# Mutating a nanobody against a YlbF family regulator

The target is a YlbF family regulator from Methanomicrobia, or possibly one domain of it.

Target sequence: MRFSKQEKNMKTMRAANIIEKDVILNMDETVAAEMEFYEQILKKFRSKYGDLTEFESKIANAELPEHPNWEKSIEYRNAYEELENLKRIKGVFDWILNSLTQQKHSSESAILQKPLRT

Starting nanobody, numbered sequentially along the chain: QVQLQESGGGLVQAGGSLRLSCTVSGRTDDIIALGWFRQAAGKGREFVAAMNSDGTNTYHTDSVKGRFTISKDSAKNTMYLQMNSLKPEDTAVYYCAHSTTLLGLRSPSSYDNWGQGTQVTVSS

The predicted pose of the binder on its target:
């Protein structure tokens, strides 16, 4: 029985891909938990103040008193922007995970199709 | 000015539990968020958990999810970190902090004032 250099390299590449995937999955789960936090905060803001842009317009048009509404609108906008930023980050992690999975499968298929040589 | 003081740290065996307290005093009207961080020897401050000012929304870093729970007692202006199933890698100085914003709560730079820290040591 002979072990090829390609088989050893394939096992090494597979182990490295698994480690990278685990790191990205852990970061992805952390982002998802943070997204849930802001989603729940935004649900409460929307219930109390309505749509963000509409709320901001009412303050700007003097349809609502600036205090305390302006301060609340800043925190409402902050939660909204943080969630939008987290969605972008989540999209990047999802894309990376897809690429790692596709690259792993392609490398395994190509190696398994090659004939063994002595 | 906001002042924070941690307590409840100590030495505990792996698998044990501790509850940390953070008493918040001074001008608390502008507090929007509260958080727990930890700093192991030779490392930077690592995010552990955060909550909004009334304690109704919380989130935790993944490595402590299901083991640690952030909470608040509104009557006492006290935040807690209940730590269960402690591991040696949880050994660190734990800090509480407050923020006047909901932006970037995982970053230490988003927090305005800090406690002096309490040591948690988990032995195997």
């Amino acid at each position: 029985m002979r072990f090829s250099k390609q088989e050893k390299n394939m096992k090494t590449m597979r182990a490295a891909n698994i480690i990278e995937k685990d790191v990205i999955l852990n970061m992805d789960e952390t982002v998802a938990a943070e997204m849930e936090f802001y989603e729940q905060i935004l649900k409460k803001f929307r219930s109390k103040y309505g749509d963000l842009t509409e709320f901001e317009s009412k303050i700007a048009n003097a349809e609502l008193p600036e205090h305390p509404n302006w301060e609340k609108s800043i925190e409402y906008r902050n939660a909204y922007e943080e969630l939008e930023n987290l969605k972008r980050i989540k999209g990047v992690f999802d894309w990376i995970l897809n690429s790692l999975t596709q690259q792993k499968h392609s490398s395994e298929s190509a190696i398994l199709q090659k004939p063994l040589r002595t | 000015q906001v002042q924070l003081q941690e307590s409840g740290g100590g030495l505990v065996q792996a698998g044990g539990s501790l509850r940390l307290s953070c008493t918040v005093s001074g001008r608390t009207d502008d507090i929007i968020a509260l958080g727990w961080f930890r700093q192991a020897a030779g490392k930077g401050r690592e995010f552990v958990a955060a909550m909004n000012s009334d304690g109704t929304n919380t989130y935790h870093t993944d490595s402590v999810k299901g083991r640690f729970t952030i909470s608040k007692d509104s009557a006492k202006n006290t935040m807690y970190l209940q730590m269960n199933s402690l591991k040696p890698e949880d050994t660190a100085v734990y800090y509480c902090a407050h923020s006047t914003t909901l932006l970037g709560l995982r970053s230490p730079s988003s927090y305005d004032n800090w406690g002096q820290g309490t040591q948690v040591t988990v032995s195997s």

All structures and effects on binding described here are computational predictions, not measurements.

## Trial 1: Y to F at position 59

The binder's Y59, in CDR2, lies against target residues E34 and F37 and hydrogen-bonds to E34. With F in its place, the modelled interaction gets much stronger, and the mutation is kept.

F59 gives up the hydrogen bond but retains both neighbours and adds target A33. The binder's framework residue D62 also gains contacts with target N26, E29 and T30. Removing the hydroxyl may let the ring, and the binder around it, settle more closely.

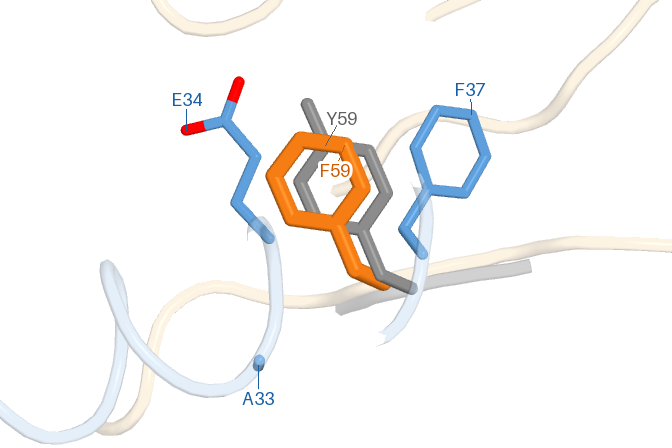
Y to F at position 59 beside target A33, E34 and F37, with the old side chain gray, the new one orange and target residues blue. In every panel, a dashed line is a polar contact in that particular model; some don't hold up in repeat predictions, and the text doesn't count them.

## Trial 2: L to A at position 103

In CDR3, the binder's L103 rests on target N78 and E82. Shortening it to A is predicted to be beneficial, so A103 joins F59 in the best design so far.

A103 still touches N78 but no longer reaches E82. A large hydrophobic side chain is probably a poor partner for these polar residues.

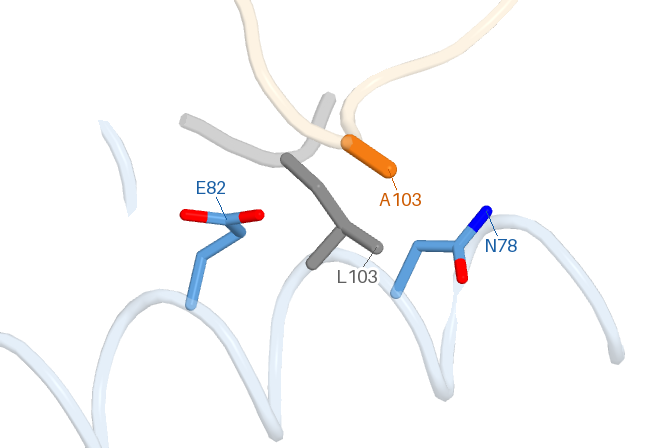
L to A at position 103, with target N78 and E82.

## Trial 3: N to D at position 57

The binder's N57, in CDR2, now leans on target F37. Replacing it with D is predicted to be highly damaging.

No reliable binding pose emerges. Since D and N are similar in size, charge is the likely cause: a carboxylate is costly to bury against an aromatic ring.

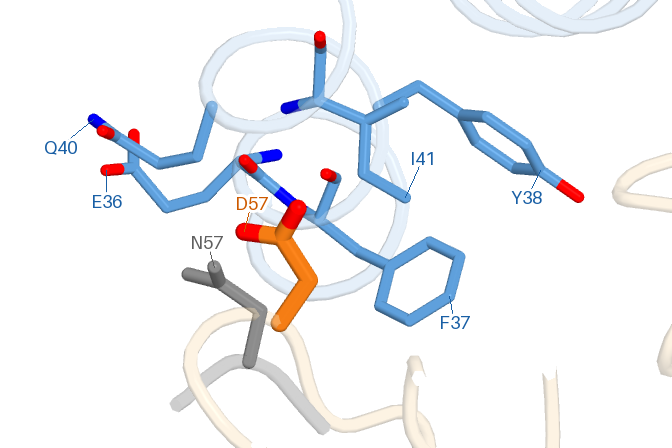
N to D at position 57, overlaid on the earlier design's pose, near target E36, F37 and I41.

## Trial 4: F to H at position 59

This mutation puts a smaller, polar ring where the binder's F59 meets target E34 and F37. The variant is far inferior by the score.

Its placement on the target is uncertain. A flat ring alone is apparently not enough, and the hydrophobic surface of F may matter too.

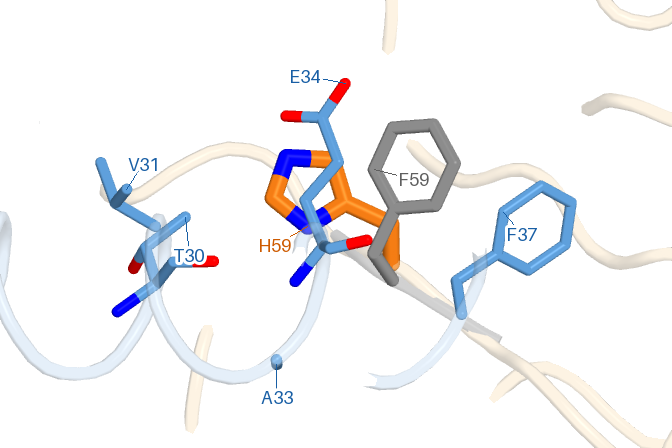
F to H at position 59, overlaid on the earlier design's pose, near target A33, E34 and F37.

## Trial 5: T to W at position 56

The binder's T56, in CDR2, only grazes target K44. With the much larger W, the modelled interaction gets far weaker.

W56 makes no more than glancing contact with K44 either. The added bulk gains nothing, although the contacts do not explain so large a loss.

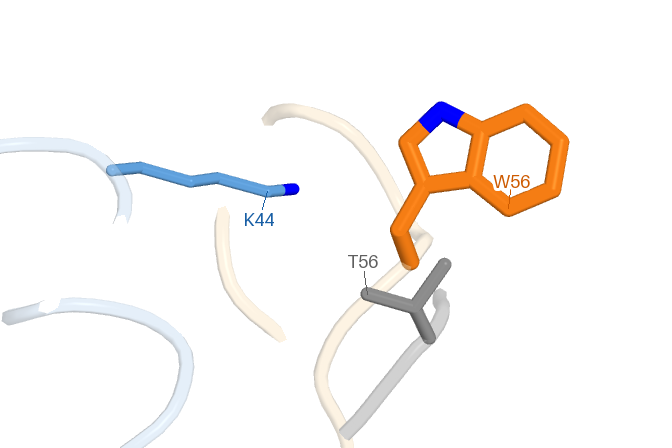
T to W at position 56, with target K44.

## Trial 6: I to H at position 32

In CDR1, the binder's I32 sits against target E75. The change to H is predicted to be deleterious.

H32 keeps that contact and adds a hydrogen bond to E75, while binder A103 picks up target E82. However, CDR3 loses hydrogen bonds from T101 to target N78 and from the L102 backbone to E75. The new bond seems to come at the expense of the neighbouring loop.

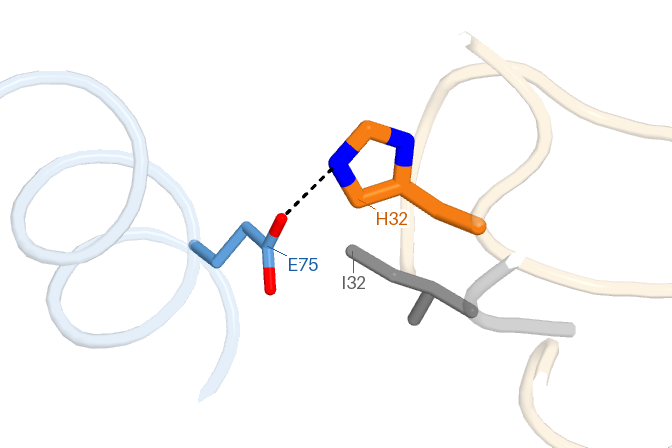
I to H at position 32, with target E75.

## Trial 7: F to M at position 59

Here a flexible hydrophobic chain replaces the binder's F59 ring against target E34 and F37. The modelled interaction gets much weaker.

M59 touches the same residues, so the list of partners does not explain the drop. A rigid, flat ring probably fits this surface better.

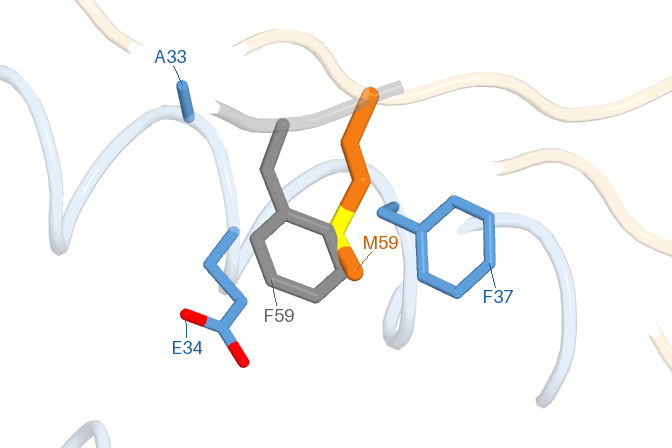
F to M at position 59, with target A33, E34 and F37.

## Trial 8: L to I at position 105

The binder's L105, in CDR3, presses on target F37. Swapping it for its isomer I is predicted to be severely damaging.

I105 finds no lasting contact, and the binder shifts on the target. Binder N57 loses F37, while binder L102 loses target I41 and its backbone hydrogen bond to target E75. Branching nearer the backbone may disturb a fit on which the wider interface depends.

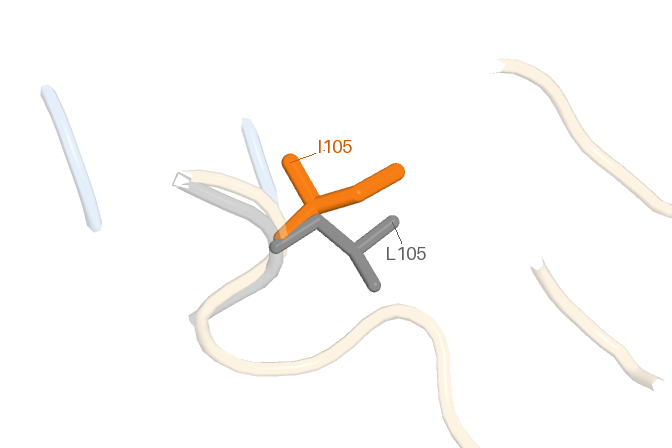
L to I at position 105, with the old binder overlaid on the new pose and no target residue close enough to draw.

## Trial 9: L to K at position 105

The binder's L105, still against target F37, becomes a long, positively charged K. By the score, this variant is far inferior.

The prediction yields no dependable pose. Burying a charge beside F37 is probably unfavorable, and K also lacks the branched shape of L.

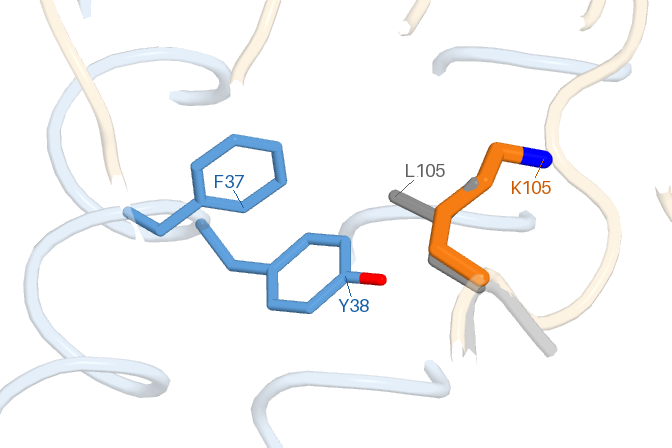
L to K at position 105, overlaid on the earlier design's pose, near target F37 and Y38.

## Trial 10: F to S at position 59

A small, polar S replaces the binder's F59, which covers target E34 and F37. The mutation is predicted to be strongly deleterious.

The complex has no well-defined arrangement. S is presumably too short to fill the space left by the ring.

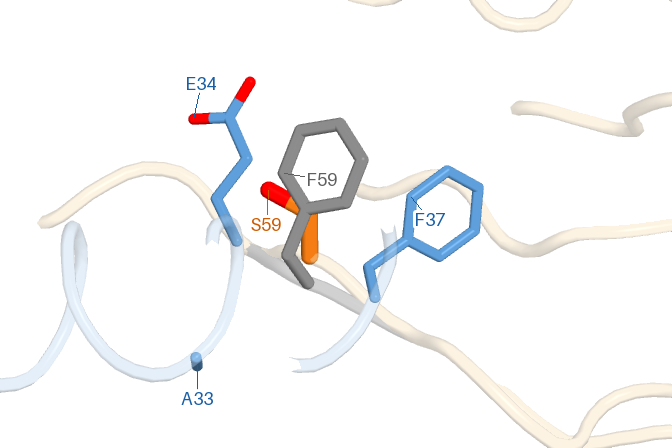
F to S at position 59, overlaid on the earlier design's pose, near target A33, E34 and F37.

## Trial 11: F to N at position 59

This time an amide takes the place of the binder's F59 next to target E34 and F37. The modelled interaction again gets far weaker.

The binder cannot be placed with confidence. N could in principle hydrogen-bond to E34, but that possibility seems a poor substitute for aromatic packing.

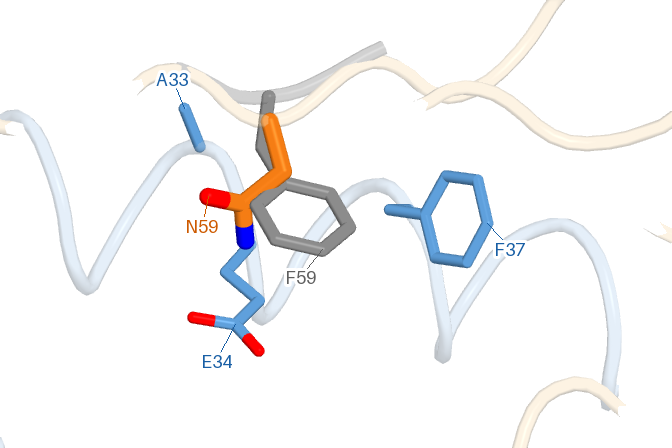
F to N at position 59, overlaid on the earlier design's pose, near target A33, E34 and F37.

## Trial 12: L to I at position 102

The binder's L102, in CDR3, nestles against target I41, F45 and E75, and its backbone hydrogen-bonds to target Y38 and E75. The change to I is predicted to be neutral, and L102 stays.

I102 preserves those backbone bonds and the I41 contact, trading packing on F45 and E75 for target F37, Y38, N78 and A79. Unlike position 105, this site appears to have room for either isomer.

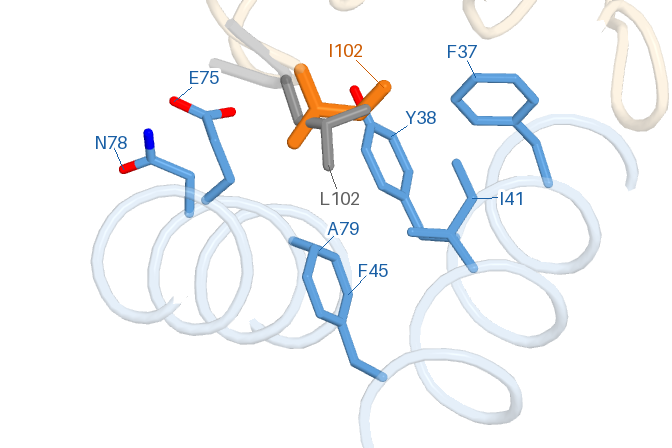
L to I at position 102, with target F37, Y38, I41, F45, E75, N78 and A79.

## Trial 13: T to Y at position 56

Y replaces the binder's T56, which just brushes target K44. The result is far inferior by the score.

No trustworthy pose is found. Together with the W variant, this suggests that a large ring is hard to accommodate at this point in CDR2.

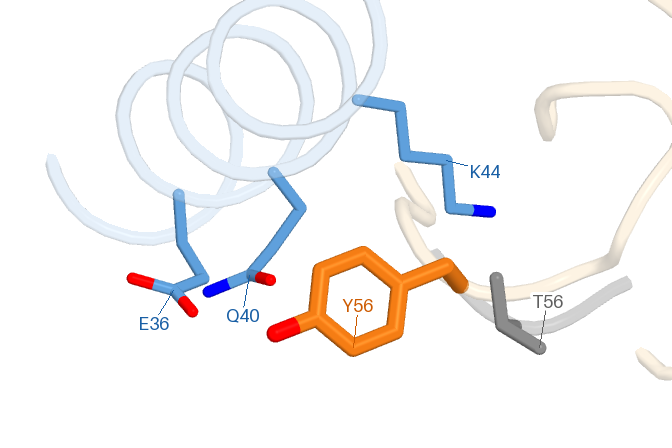
T to Y at position 56, overlaid on the earlier design's pose, near target E36, Q40 and K44.

## Trial 14: R to T at position 106

In CDR3, the binder's R106 lies along target E34 and forms a salt bridge with it. With T here, the modelled interaction gets weaker.

T106 hardly reaches E34. Losing both the positive charge and the length needed to deliver it probably accounts for the decline.

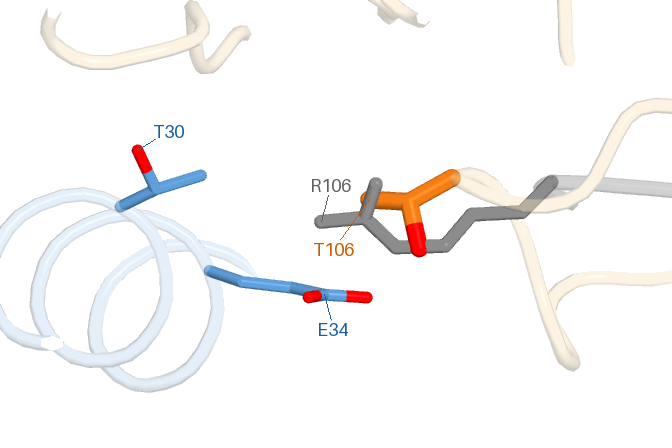
R to T at position 106, with target T30 and E34.

## Trial 15: F to L at position 59

The binder's F59, against target E34 and F37, becomes a branched, hydrophobic L. This is predicted to be very damaging.

L59 keeps both partners, as M did. Hydrophobic character alone thus seems insufficient without the broad face of the ring.

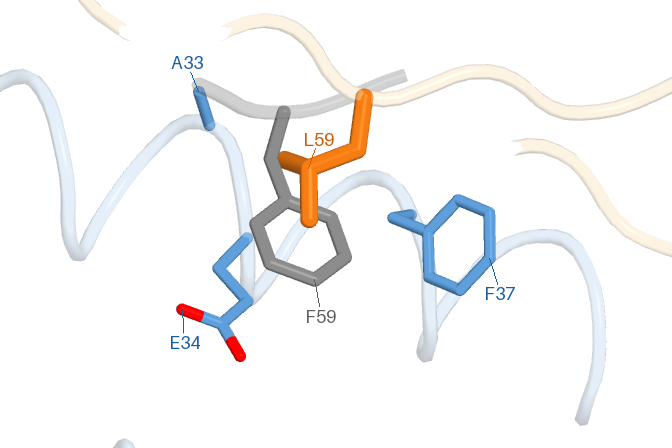
F to L at position 59, with target A33, E34 and F37.

## Trial 16: N to Y at position 57

The binder's N57, whose partner is target F37, is enlarged to Y. The mutation is predicted to be advantageous, and the best design so far now carries Y57, F59 and A103.

Y57 keeps F37 and extends along the target helix to Q40, I41 and K44. An uncharged ring probably suits this partly hydrophobic surface, covering more than N does without the charge of D.

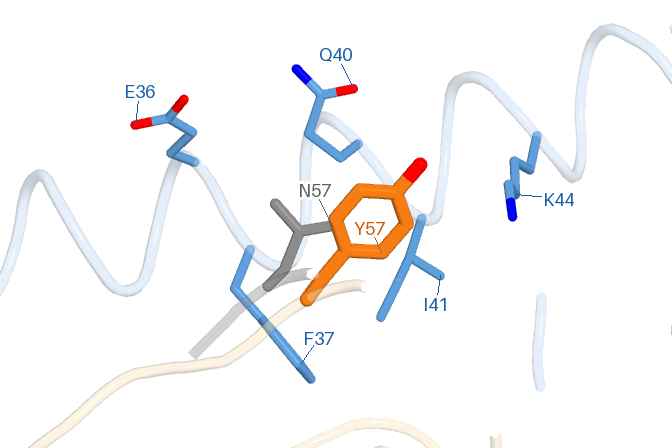
N to Y at position 57, with target F37, Q40, I41 and K44.

## Trial 17: F to Y at position 59

With Y57 and A103 in place, the binder's F59, still on target E34 and F37, returns to its original Y. The variant is inferior by the score, so F59 remains.

Y59 touches the same residues without recovering its hydrogen bond to E34. The hydroxyl seems unhelpful here too, in agreement with trial 1.

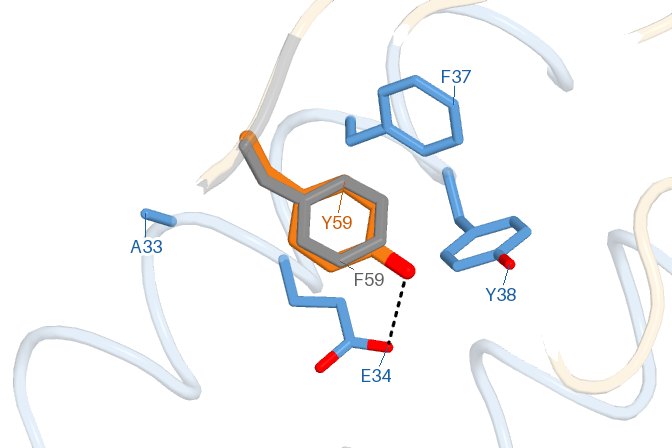
F to Y at position 59, with target A33, E34, F37 and Y38.

## Trial 18: L to M at position 105

An unbranched M replaces the binder's L105 beside target F37. The modelled interaction gets much weaker.

No convincing pose results. Since hydrophobic I and M fare poorly, as does charged K, the particular shape of L probably matters.

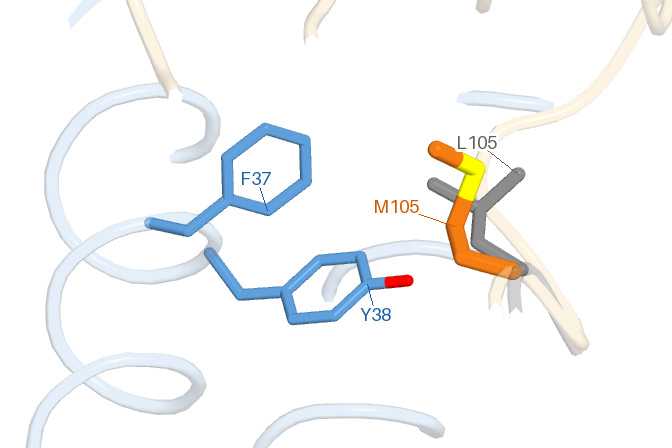
L to M at position 105, overlaid on the earlier design's pose, near target F37 and Y38.

## The best design and what the target favors

The best design overall comes from trial 16 and carries Y to F at position 59, L to A at position 103 and N to Y at position 57. It is far superior to the start by the score, with a confidently predicted interface.

Final sequence: QVQLQESGGGLVQAGGSLRLSCTVSGRTDDIIALGWFRQAAGKGREFVAAMNSDGTYTFHTDSVKGRFTISKDSAKNTMYLQMNSLKPEDTAVYYCAHSTTLAGLRSPSSYDNWGQGTQVTVSS

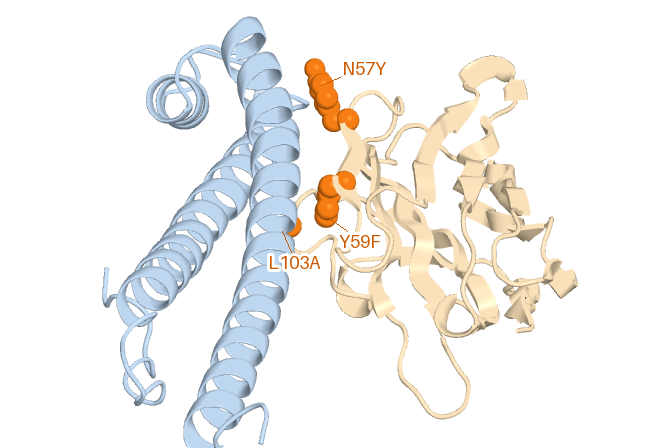
The whole final complex, with the target pale blue, the binder pale orange and side chains that differ from the start as orange spheres.

The predictions favor close packing around target F37, which binder N52, Y57, F59 and L105 all touch. Position 59 does best with F, position 57 with the uncharged ring of Y, and position 105 with L. Position 102 accepts L or I against target I41, with its backbone bonded to target Y38 and E75.

Around this core, the predictions favor R106 for its salt bridge to target E34, a small A103 beside target N78, and I32 against target E75. The binder's T101 to target N78, G104 backbone to target E82, and K65 to target N26 and E29 supply further polar links, though these binder positions are not mutated here.

The changes to avoid, by these predictions, are negative charge at 57, large rings at 56, polar or non-aromatic side chains at 59, H at 32, T at 106, and I, M or K at 105. On this helical surface, a well-fitting shape appears to count for more than an extra hydrogen bond.